Target, the FKBP-type PPIase domain of trigger factor from Leifsonia xyli subsp. xyli: GDFAQIDLVAEIGGEEVDTAANISYEIGSGELIEGIDEALDTLTAGETTTFEAPLMGGDHEGENAQITVTLNAVKERELP

Starting antibody Fv: VH: QVQLVQSGAEVKKPGASVKVSCKASGYTLKLTEVHWVRQAPGQGLEWMGRIVQIPSNTKYAPRLQDRVTMTRDTSTSTVYMELSSLRSEDTAVYYCARPSYFSGENYWGQGTTVTVSS VL: DVVMTQSPLSLPVTLGQPASISCKSSQSLLKSDGDNSLHWFQQRPGQSPRRLIYKGSNRMSGVPDRFSGSGSGTDFTLKISRVEAEDVGVYYCMQDFEFPITFGQGTRLEIK

Here is the predicted structure of the unmutated complex.
């Protein structure tokens, strides 16, 4: 239900391969990379975490990457 | 919502070139990998090529490789597709598309109509 | 180049009835990791294409569950269990197993 405003960075071998800034994600929707909902569950607004997941598209599809997610805001969700 | 914004419609004569631009709306997404796909009137989709961060890794469809060039302007986060030696069969809507590494979605531009007529 | 062949190319369907679209590739699209490099796109009238199904059978988020994909290797099927008016458009299969990326000819779905 609730929407998270997030930044994402994907790295392979320490090299940035993709980024997205201030995108809107419906929490629990399954629209984004594996592990994102678990990562967001550990965050409050302003916090950042990293996790590993296989990329879902592009030249590196299926390759395991380090994903850095920053939670900028939650729309209509209570913060812990 | 991420959207890609393309340059406006073009009318060209045979033998000319066209350069179509593609830019992320709201400047929220880097255009690290961009594909170009065209669709002639009443026809299906034809993949033209794909540009990535490393210029030597750009791939073009073999049918078009002698006439198509894809470039990036990093200062404006804009990708371009240029098609030279235009022919009437190049009349089409040209789309840019950007795959998301995070979702598997493809973000598409609105399309740019290029008309080649004598 | 990998040739993608769709059938039928024209598909008139009664509202509420099922629809089925076949896509055959000239070579196997099954990767060593077990995933098929076959995807389905929908293009509604006047709109840019959008992906419905990725890797043969996985629905994109927001795609109604009446859409399903099946098949492996060289033979793939897109099914719509109950066609609705909003489903009118052209459906394409696409392979990205190898360059150049290629699409099927498209199947035009209409309500009859």
């Amino acid at each position: 239900g609730d929407f998270a405003q997030i930044d994402l960075v994907a790295e392979i071998g320490g090299e940035e391969v993709d980024t997205a800034a201030n995108i809107s994600y419906e929490i629990g929707s399954g629209e984004l990379i594996e592990g994102i909902d678990e990562a967001l569950d550990t965050l409050t607004a302003g916090e950042t975490t990293t996790f590993e997941a296989p990329l879902m598209g592009g030249d590196h599809e299926g390759e395991n990457a380090q994903i850095t997610v920053t939670l900028n805001a939650v729309k209509e969700r209570e913060l812990p | 919502q991420v959207q890609l914004v393309q340059s406006g419609a073009e009318v060209k004569k045979p033998g000319a070139s066209v350069k179509v631009s593609c830019k992320a709306s709201g400047y929220t997404l880097k255009l690290t990998e961009v594909h170009w796909v065209r669709q002639a009137p009443g026809q299906g989709l034809e993949w033209m090529g794909r540009i990535v961060q490393i210029p030597s890794n750009t791939k073009y469809a073999p049918r078009l490789q002698d006439r198509v060039t894809m470039t990036r302007d990093t200062s404006t986060s804009t990708v371009y597709m240029e098609l030279s030696s235009l022919r009437s069969e190049d009349t089409a809507v040209y789309y840019c598309a950007r795959p998301s590494y995070f979702s598997g979605e493809n973000y598409w531009g609105q399309g740019t109509t290029v008309t080649v007529s004598s | 180049d990998v040739v993608m062949t769709q059938s039928p190319l024209s598909l008139p369907v009664t509202l509420g009835q099922p629809a089925s679209i076949s896509c055959k590739s000239s070579q196997s699209l099954l990767k060593s990791d077990g995933d098929n490099s076959l995807h389905w796109f929908q293009q509604r009238p006047g709109q840019s294409p959008r992906r419905l199904i990725y890797k043969g059978s996985n629905r994109m988020s927001g795609v109604p569950d009446r859409f399903s994909g099946s098949g492996s290797g060289t033979d793939f099927t897109l099914k719509i269990s109950r066609v609705e008016a909003e489903d009118v458009g052209v459906y394409y299969c696409m392979q990205d197993f190898e360059f150049p990326i290629t699409f099927g000819q498209g199947t035009r779905l209409e309500i009859k």

The site combines target strands, carrying hydrophobic Leu8, Val9, Ala10 and Ile67 and the stretch from Glu15 to Ala21, with loops at Glu31 to Ile33 and Met56 to Glu61. It is rich in acidic side chains. At the start, heavy Tyr101 and Phe102 lie against it, while heavy Lys30, Arg50 and Arg98 pair with target Glu16, Asp59 and Asp18, respectively.

Antibody residues are labelled heavy or light and numbered sequentially along each chain. Each variant is compared with the parent sequence, the best design up to that point. All structures and binding effects here are computed, not measured.

Q: What happens when heavy F102L puts a leucine into CDR-H3?

A: The modelled interaction gets much weaker. Heavy Phe102 contacts target Leu8 to Ala10, Asp18 to Ala20 and Ile67, and its backbone hydrogen-bonds to that of target Ile33. Leucine may be too small for this surface, though the variant cannot be placed reliably enough to tell.

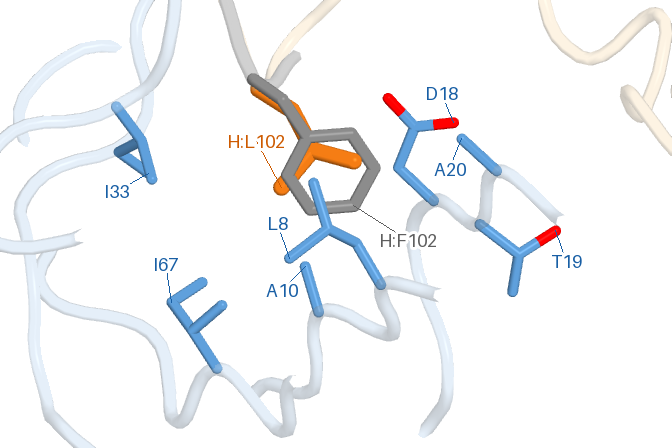
Heavy F102L, with the old side chain gray, the new one orange and target residues, including Leu8, Ile33 and Ile67, blue. Dashes in these pictures mark polar contacts in a single prediction; the discussion ignores those that don't recur across predictions.

Q: How does heavy Q53K, in CDR-H2, fare?

A: It is predicted to boost binding and joins the parent sequence. The glutamine had no lasting contact, and the lysine just grazes target Glu15 and Glu16. Attraction to these acids is a plausible reason, since opposite charges need not touch closely to interact.

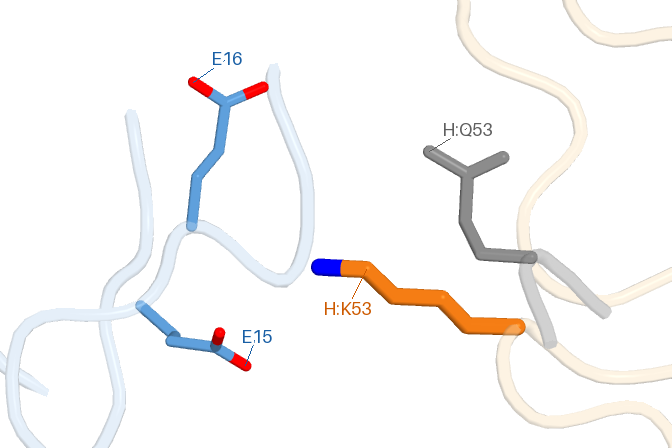
Heavy Q53K beside target Glu15 and Glu16.

Q: What does reversing a CDR-H1 charge with heavy K30E do?

A: Predicted binding stays about level, and the parent sequence is kept. A salt bridge to target Glu16 gives way to a hydrogen bond with target Thr19, which may offset the loss.

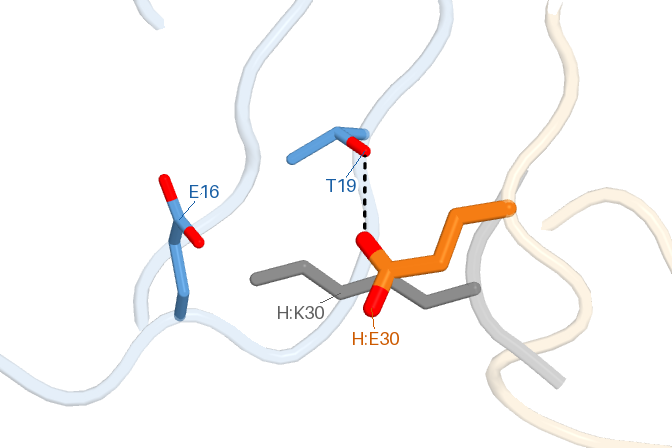
Heavy K30E with target Glu16 and Thr19.

Q: And removing a CDR-H2 charge with heavy R50N?

A: This mutation is disfavored by the calculation. Heavy Arg50 rests against target Asp59 and forms a salt bridge with it, whereas the shorter, neutral asparagine finds no regular partner. Heavy Lys53 gains a hydrogen bond to the target Glu16 backbone, apparently too little to compensate.

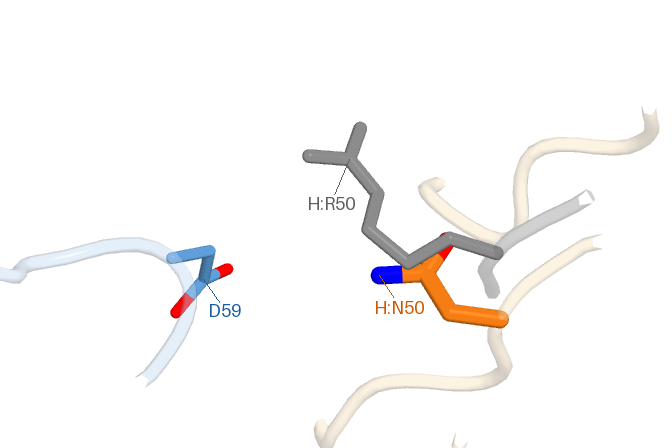
Heavy R50N and target Asp59.

Q: Heavy E33V trades an acid in CDR-H1 for a small hydrophobic residue. What follows?

A: It is predicted to diminish binding sharply. Although heavy Glu33 sits near the like charge of target Asp59, it also hydrogen-bonds to that residue's backbone and lies against it and target Gly58. Valine's side chain cannot make that bond, which may matter more than relieving repulsion, but the variant's position is uncertain.

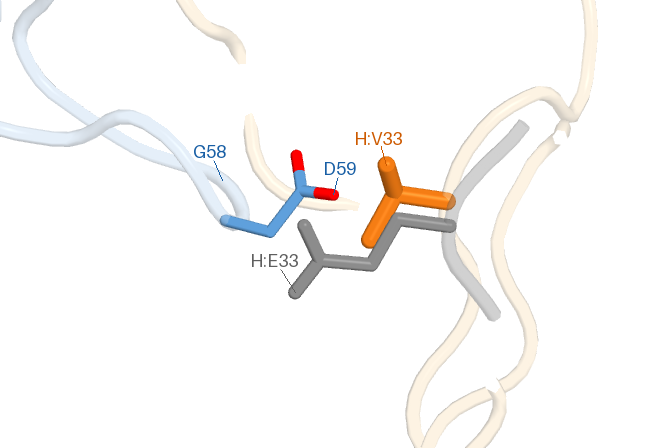
Heavy E33V near target Gly58 and Asp59.

Q: What is the effect of heavy Y101L, in CDR-H3?

A: The calculation strongly disfavors it. Heavy Tyr101 spans target Val17 and Asp18 on one side and Leu55, Gly57, Gly58 and His60 on the other, with its backbone hydrogen-bonded to target Asp18 and Met56. No dependable complex emerges with leucine, which probably lacks the breadth to cover both sides.

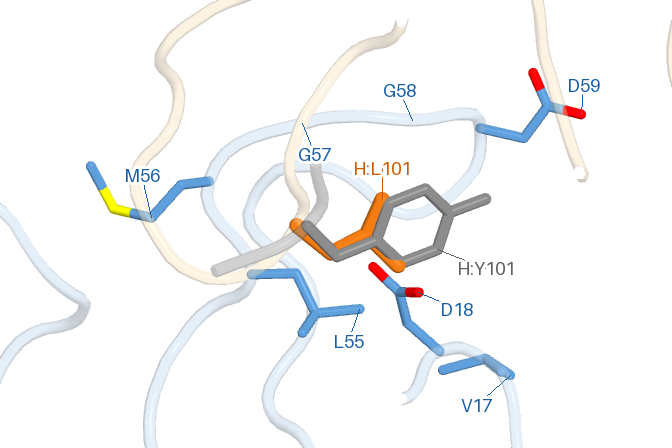
Heavy Y101L among target Val17, Asp18 and Leu55 to Asp59.

Q: On the other chain, what comes of light K55N in CDR-L2?

A: The modelled interaction hardly changes, so the lysine stays. Its salt bridge with target Glu61 becomes a hydrogen bond from asparagine, suggesting that a neutral polar partner serves about as well here.

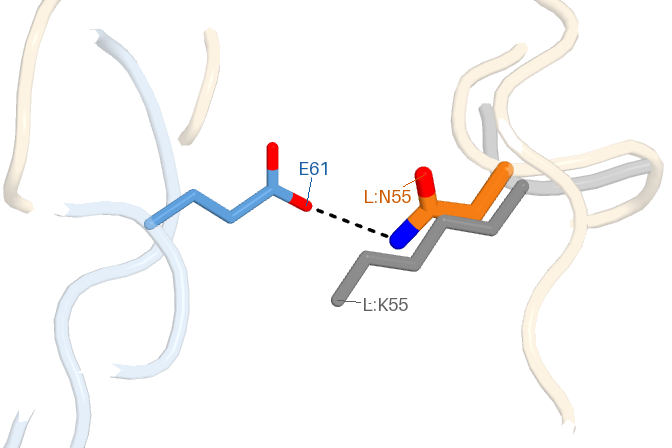
Light K55N next to target Glu61.

Q: How does a small polar side chain do in heavy Y101N?

A: Predicted binding falls steeply. The variant has no trustworthy placement on the target. An amide can hydrogen-bond, but presumably cannot replace the broad face that tyrosine lays against the target loop around Gly57 and Gly58.

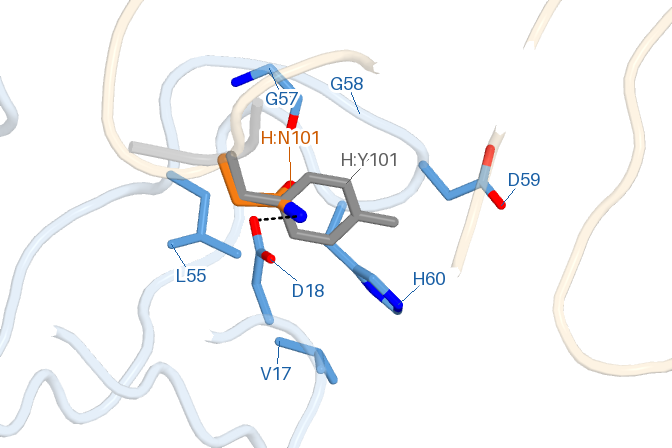
Heavy Y101N with target Val17, Asp18, Leu55 and Gly57 to His60.

Q: What about a branched hydrophobic one, in heavy Y101I?

A: The modelled interaction gets far weaker. Again the binding geometry is unresolved. Taken with leucine, this suggests that hydrophobicity alone cannot stand in for the size and flat shape of tyrosine.

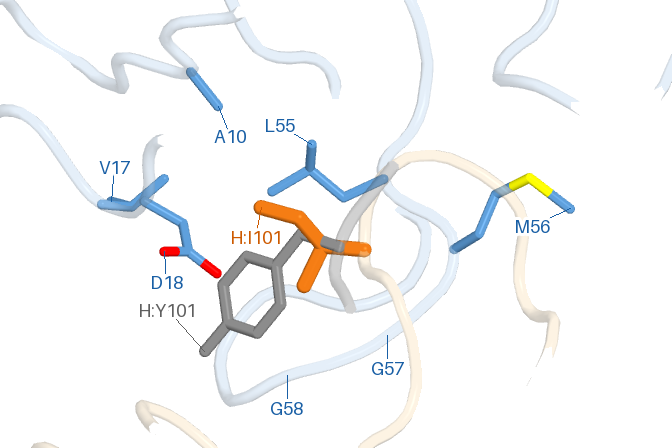
Heavy Y101I with target Ala10, Val17, Asp18 and Leu55 to Gly58.

Q: Heavy G104P places a proline in CDR-H3. Which way does it go?

A: It is predicted to boost binding greatly and is carried forward. Glycine only brushed target Met56, whereas proline packs against it. Elsewhere, heavy Val52 meets target Asp59, heavy Lys53 hydrogen-bonds to the target Glu16 backbone, and the charge of heavy Glu33 is no longer close to target Asp59. Packing is lost between heavy Tyr101 and target His60, and between light Lys55 and target Glu61. Covering the methionine probably helps, as may replacing a very flexible residue.

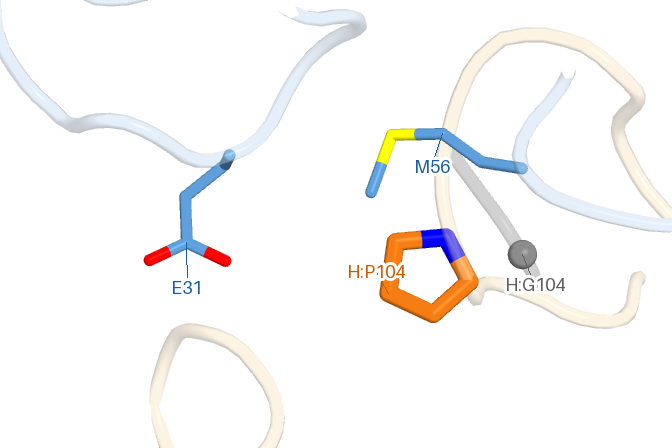
Heavy G104P with target Glu31 and Met56.

Q: What does a larger side chain do in CDR-H1, with heavy T32Y?

A: The modelled interaction gets stronger, and this variant becomes the parent sequence. The threonine was only in glancing contact with target Val17 and Asp18. Tyrosine lies along target Glu16, Val17 and Asp18 and hydrogen-bonds to the first, while heavy Tyr101 regains target His60. A ring with a polar tip seems to suit this acidic strand.

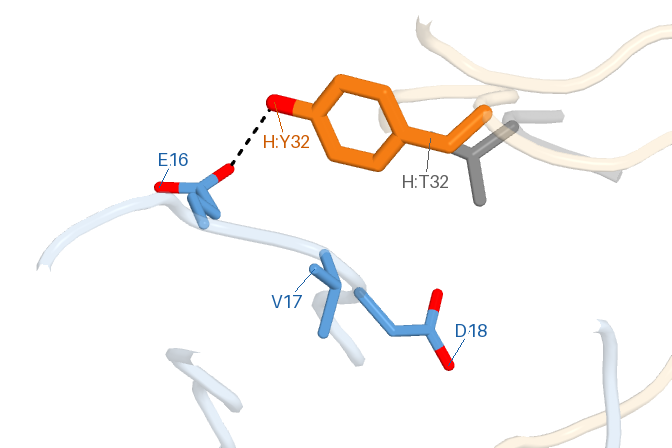
Heavy T32Y alongside target Glu16, Val17 and Asp18.

Q: Back in CDR-H3, how does heavy F102T compare?

A: It is heavily disfavored by the calculation. Its contacts cannot be assigned with confidence, but a small, partly polar threonine would likely leave much of the patch around target Leu8, Ala10 and Ile67 uncovered.

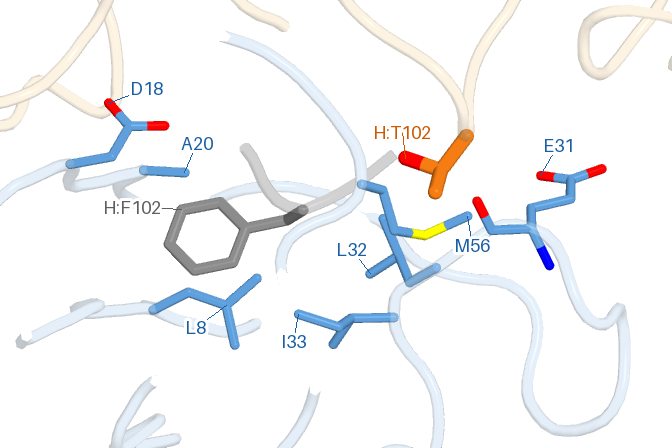
Heavy F102T, laid onto the parent sequence's pose, with target residues including Leu8, Asp18, Ala20 and Ile33.

Q: What if heavy P104R exchanges the proline for a long, charged side chain?

A: The calculation has no clear preference, and proline is retained. Arginine still packs against target Met56, adding a hydrogen bond to its backbone and a salt bridge to target Glu61. The shared packing may be what counts, with the polar gains perhaps spent on shedding water and immobilizing a long side chain.

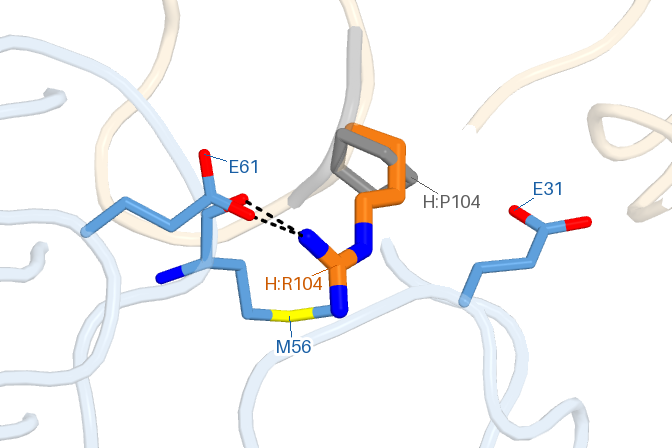
Heavy P104R with target Glu31, Met56 and Glu61.

Q: Where does introducing an acid with heavy Y101D lead?

A: To a much weaker modelled interaction. The backbone hydrogen bonds to target Asp18 and Met56 survive, as does packing with target Asp18 and Leu55, but contact with target Val17, Gly57, Gly58 and His60 is gone. The new carboxylate also sits near that of target Asp18. Repulsion may contribute, yet the neutral replacements point to the missing ring as the common cause.

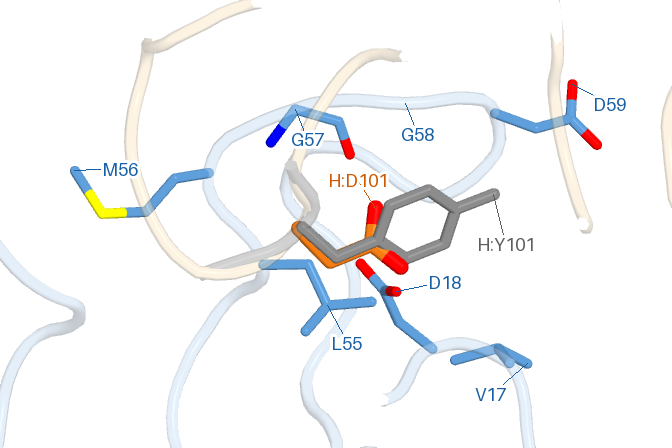
Heavy Y101D among target Val17, Asp18 and Leu55 to Asp59.

Q: Heavy F102Y adds a hydroxyl group. With what result?

A: Predicted binding is essentially unchanged, and phenylalanine stays. Tyrosine keeps much of the packing and hydrogen-bonds to target Asp18 and the backbones of target Ala10 and Asp18. Heavy Tyr27 and Lys30 pick up contacts with target Ala21 and Thr19, but heavy Tyr101 loses its backbone bond to target Asp18 and its contact with target His60. Gains and losses appear to cancel.

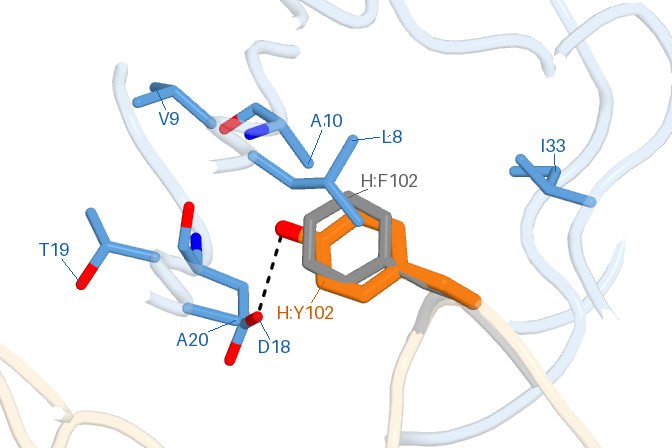
Heavy F102Y with target Leu8 to Ala10, Asp18 to Ala20 and Ile33.

Q: And isoleucine at that position, heavy F102I?

A: This is predicted to diminish binding severely. Isoleucine keeps the backbone bond to target Ile33 and touches that residue and target Leu8, but misses the rest of the patch. Since only tyrosine has matched phenylalanine, the position seems to need an aromatic ring's reach.

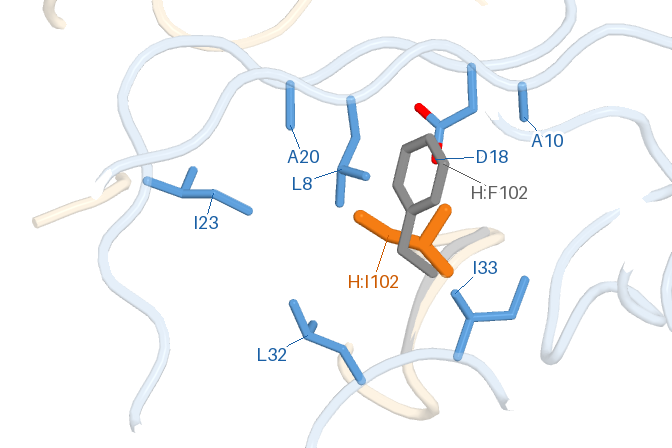
Heavy F102I with target residues including Leu8, Ala10, Ala20 and Ile33.

Q: How does heavy K30D turn out in CDR-H1?

A: The calculation disfavors it. Like glutamate earlier, aspartate gives up the salt bridge to target Glu16 and hydrogen-bonds to target Thr19, but it also brings its negative charge close to target Glu16. That repulsion may explain the difference, although the two acids were tried in different parent sequences.

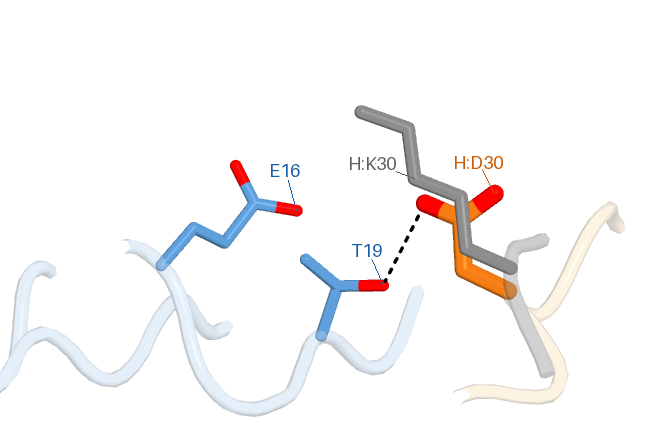
Heavy K30D with target Glu16 and Thr19.

The best design overall carries heavy Q53K/G104P/T32Y and is strongly favored over the start by the calculation, with a confidently predicted interface: VH: QVQLVQSGAEVKKPGASVKVSCKASGYTLKLYEVHWVRQAPGQGLEWMGRIVKIPSNTKYAPRLQDRVTMTRDTSTSTVYMELSSLRSEDTAVYYCARPSYFSPENYWGQGTTVTVSS VL: DVVMTQSPLSLPVTLGQPASISCKSSQSLLKSDGDNSLHWFQQRPGQSPRRLIYKGSNRMSGVPDRFSGSGSGTDFTLKISRVEAEDVGVYYCMQDFEFPITFGQGTRLEIK

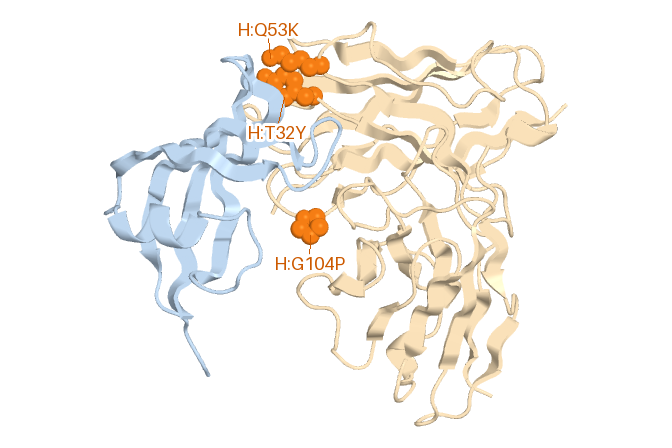
The whole final complex, with the target pale blue, the antibody pale orange and side chains that differ from the start as orange spheres.

Against this target, the predictions favor an aromatic core in CDR-H3: tyrosine at heavy 101, spanning strand and loop, and phenylalanine or tyrosine at heavy 102, covering the hydrophobic patch. They also favor a side chain at heavy 104 that packs against target Met56, whether proline or arginine, and tyrosine at heavy 32 along target Glu16 to Asp18.

Around that core, they favor positive charges facing the target's acids, notably heavy Arg50 at target Asp59 and heavy Lys53, which forms a salt bridge with target Glu15 in the final model. Heavy Arg98 pairs with target Asp18 but was never varied. Light 55 accepts asparagine, and heavy 30 tolerated glutamate where it was tried. The predictions argue against smaller, nonaromatic residues at heavy 101 or 102, asparagine at heavy 50, aspartate at heavy 30, and valine in place of heavy Glu33, an acid that hydrogen-bonds to the target backbone despite its acidic surroundings.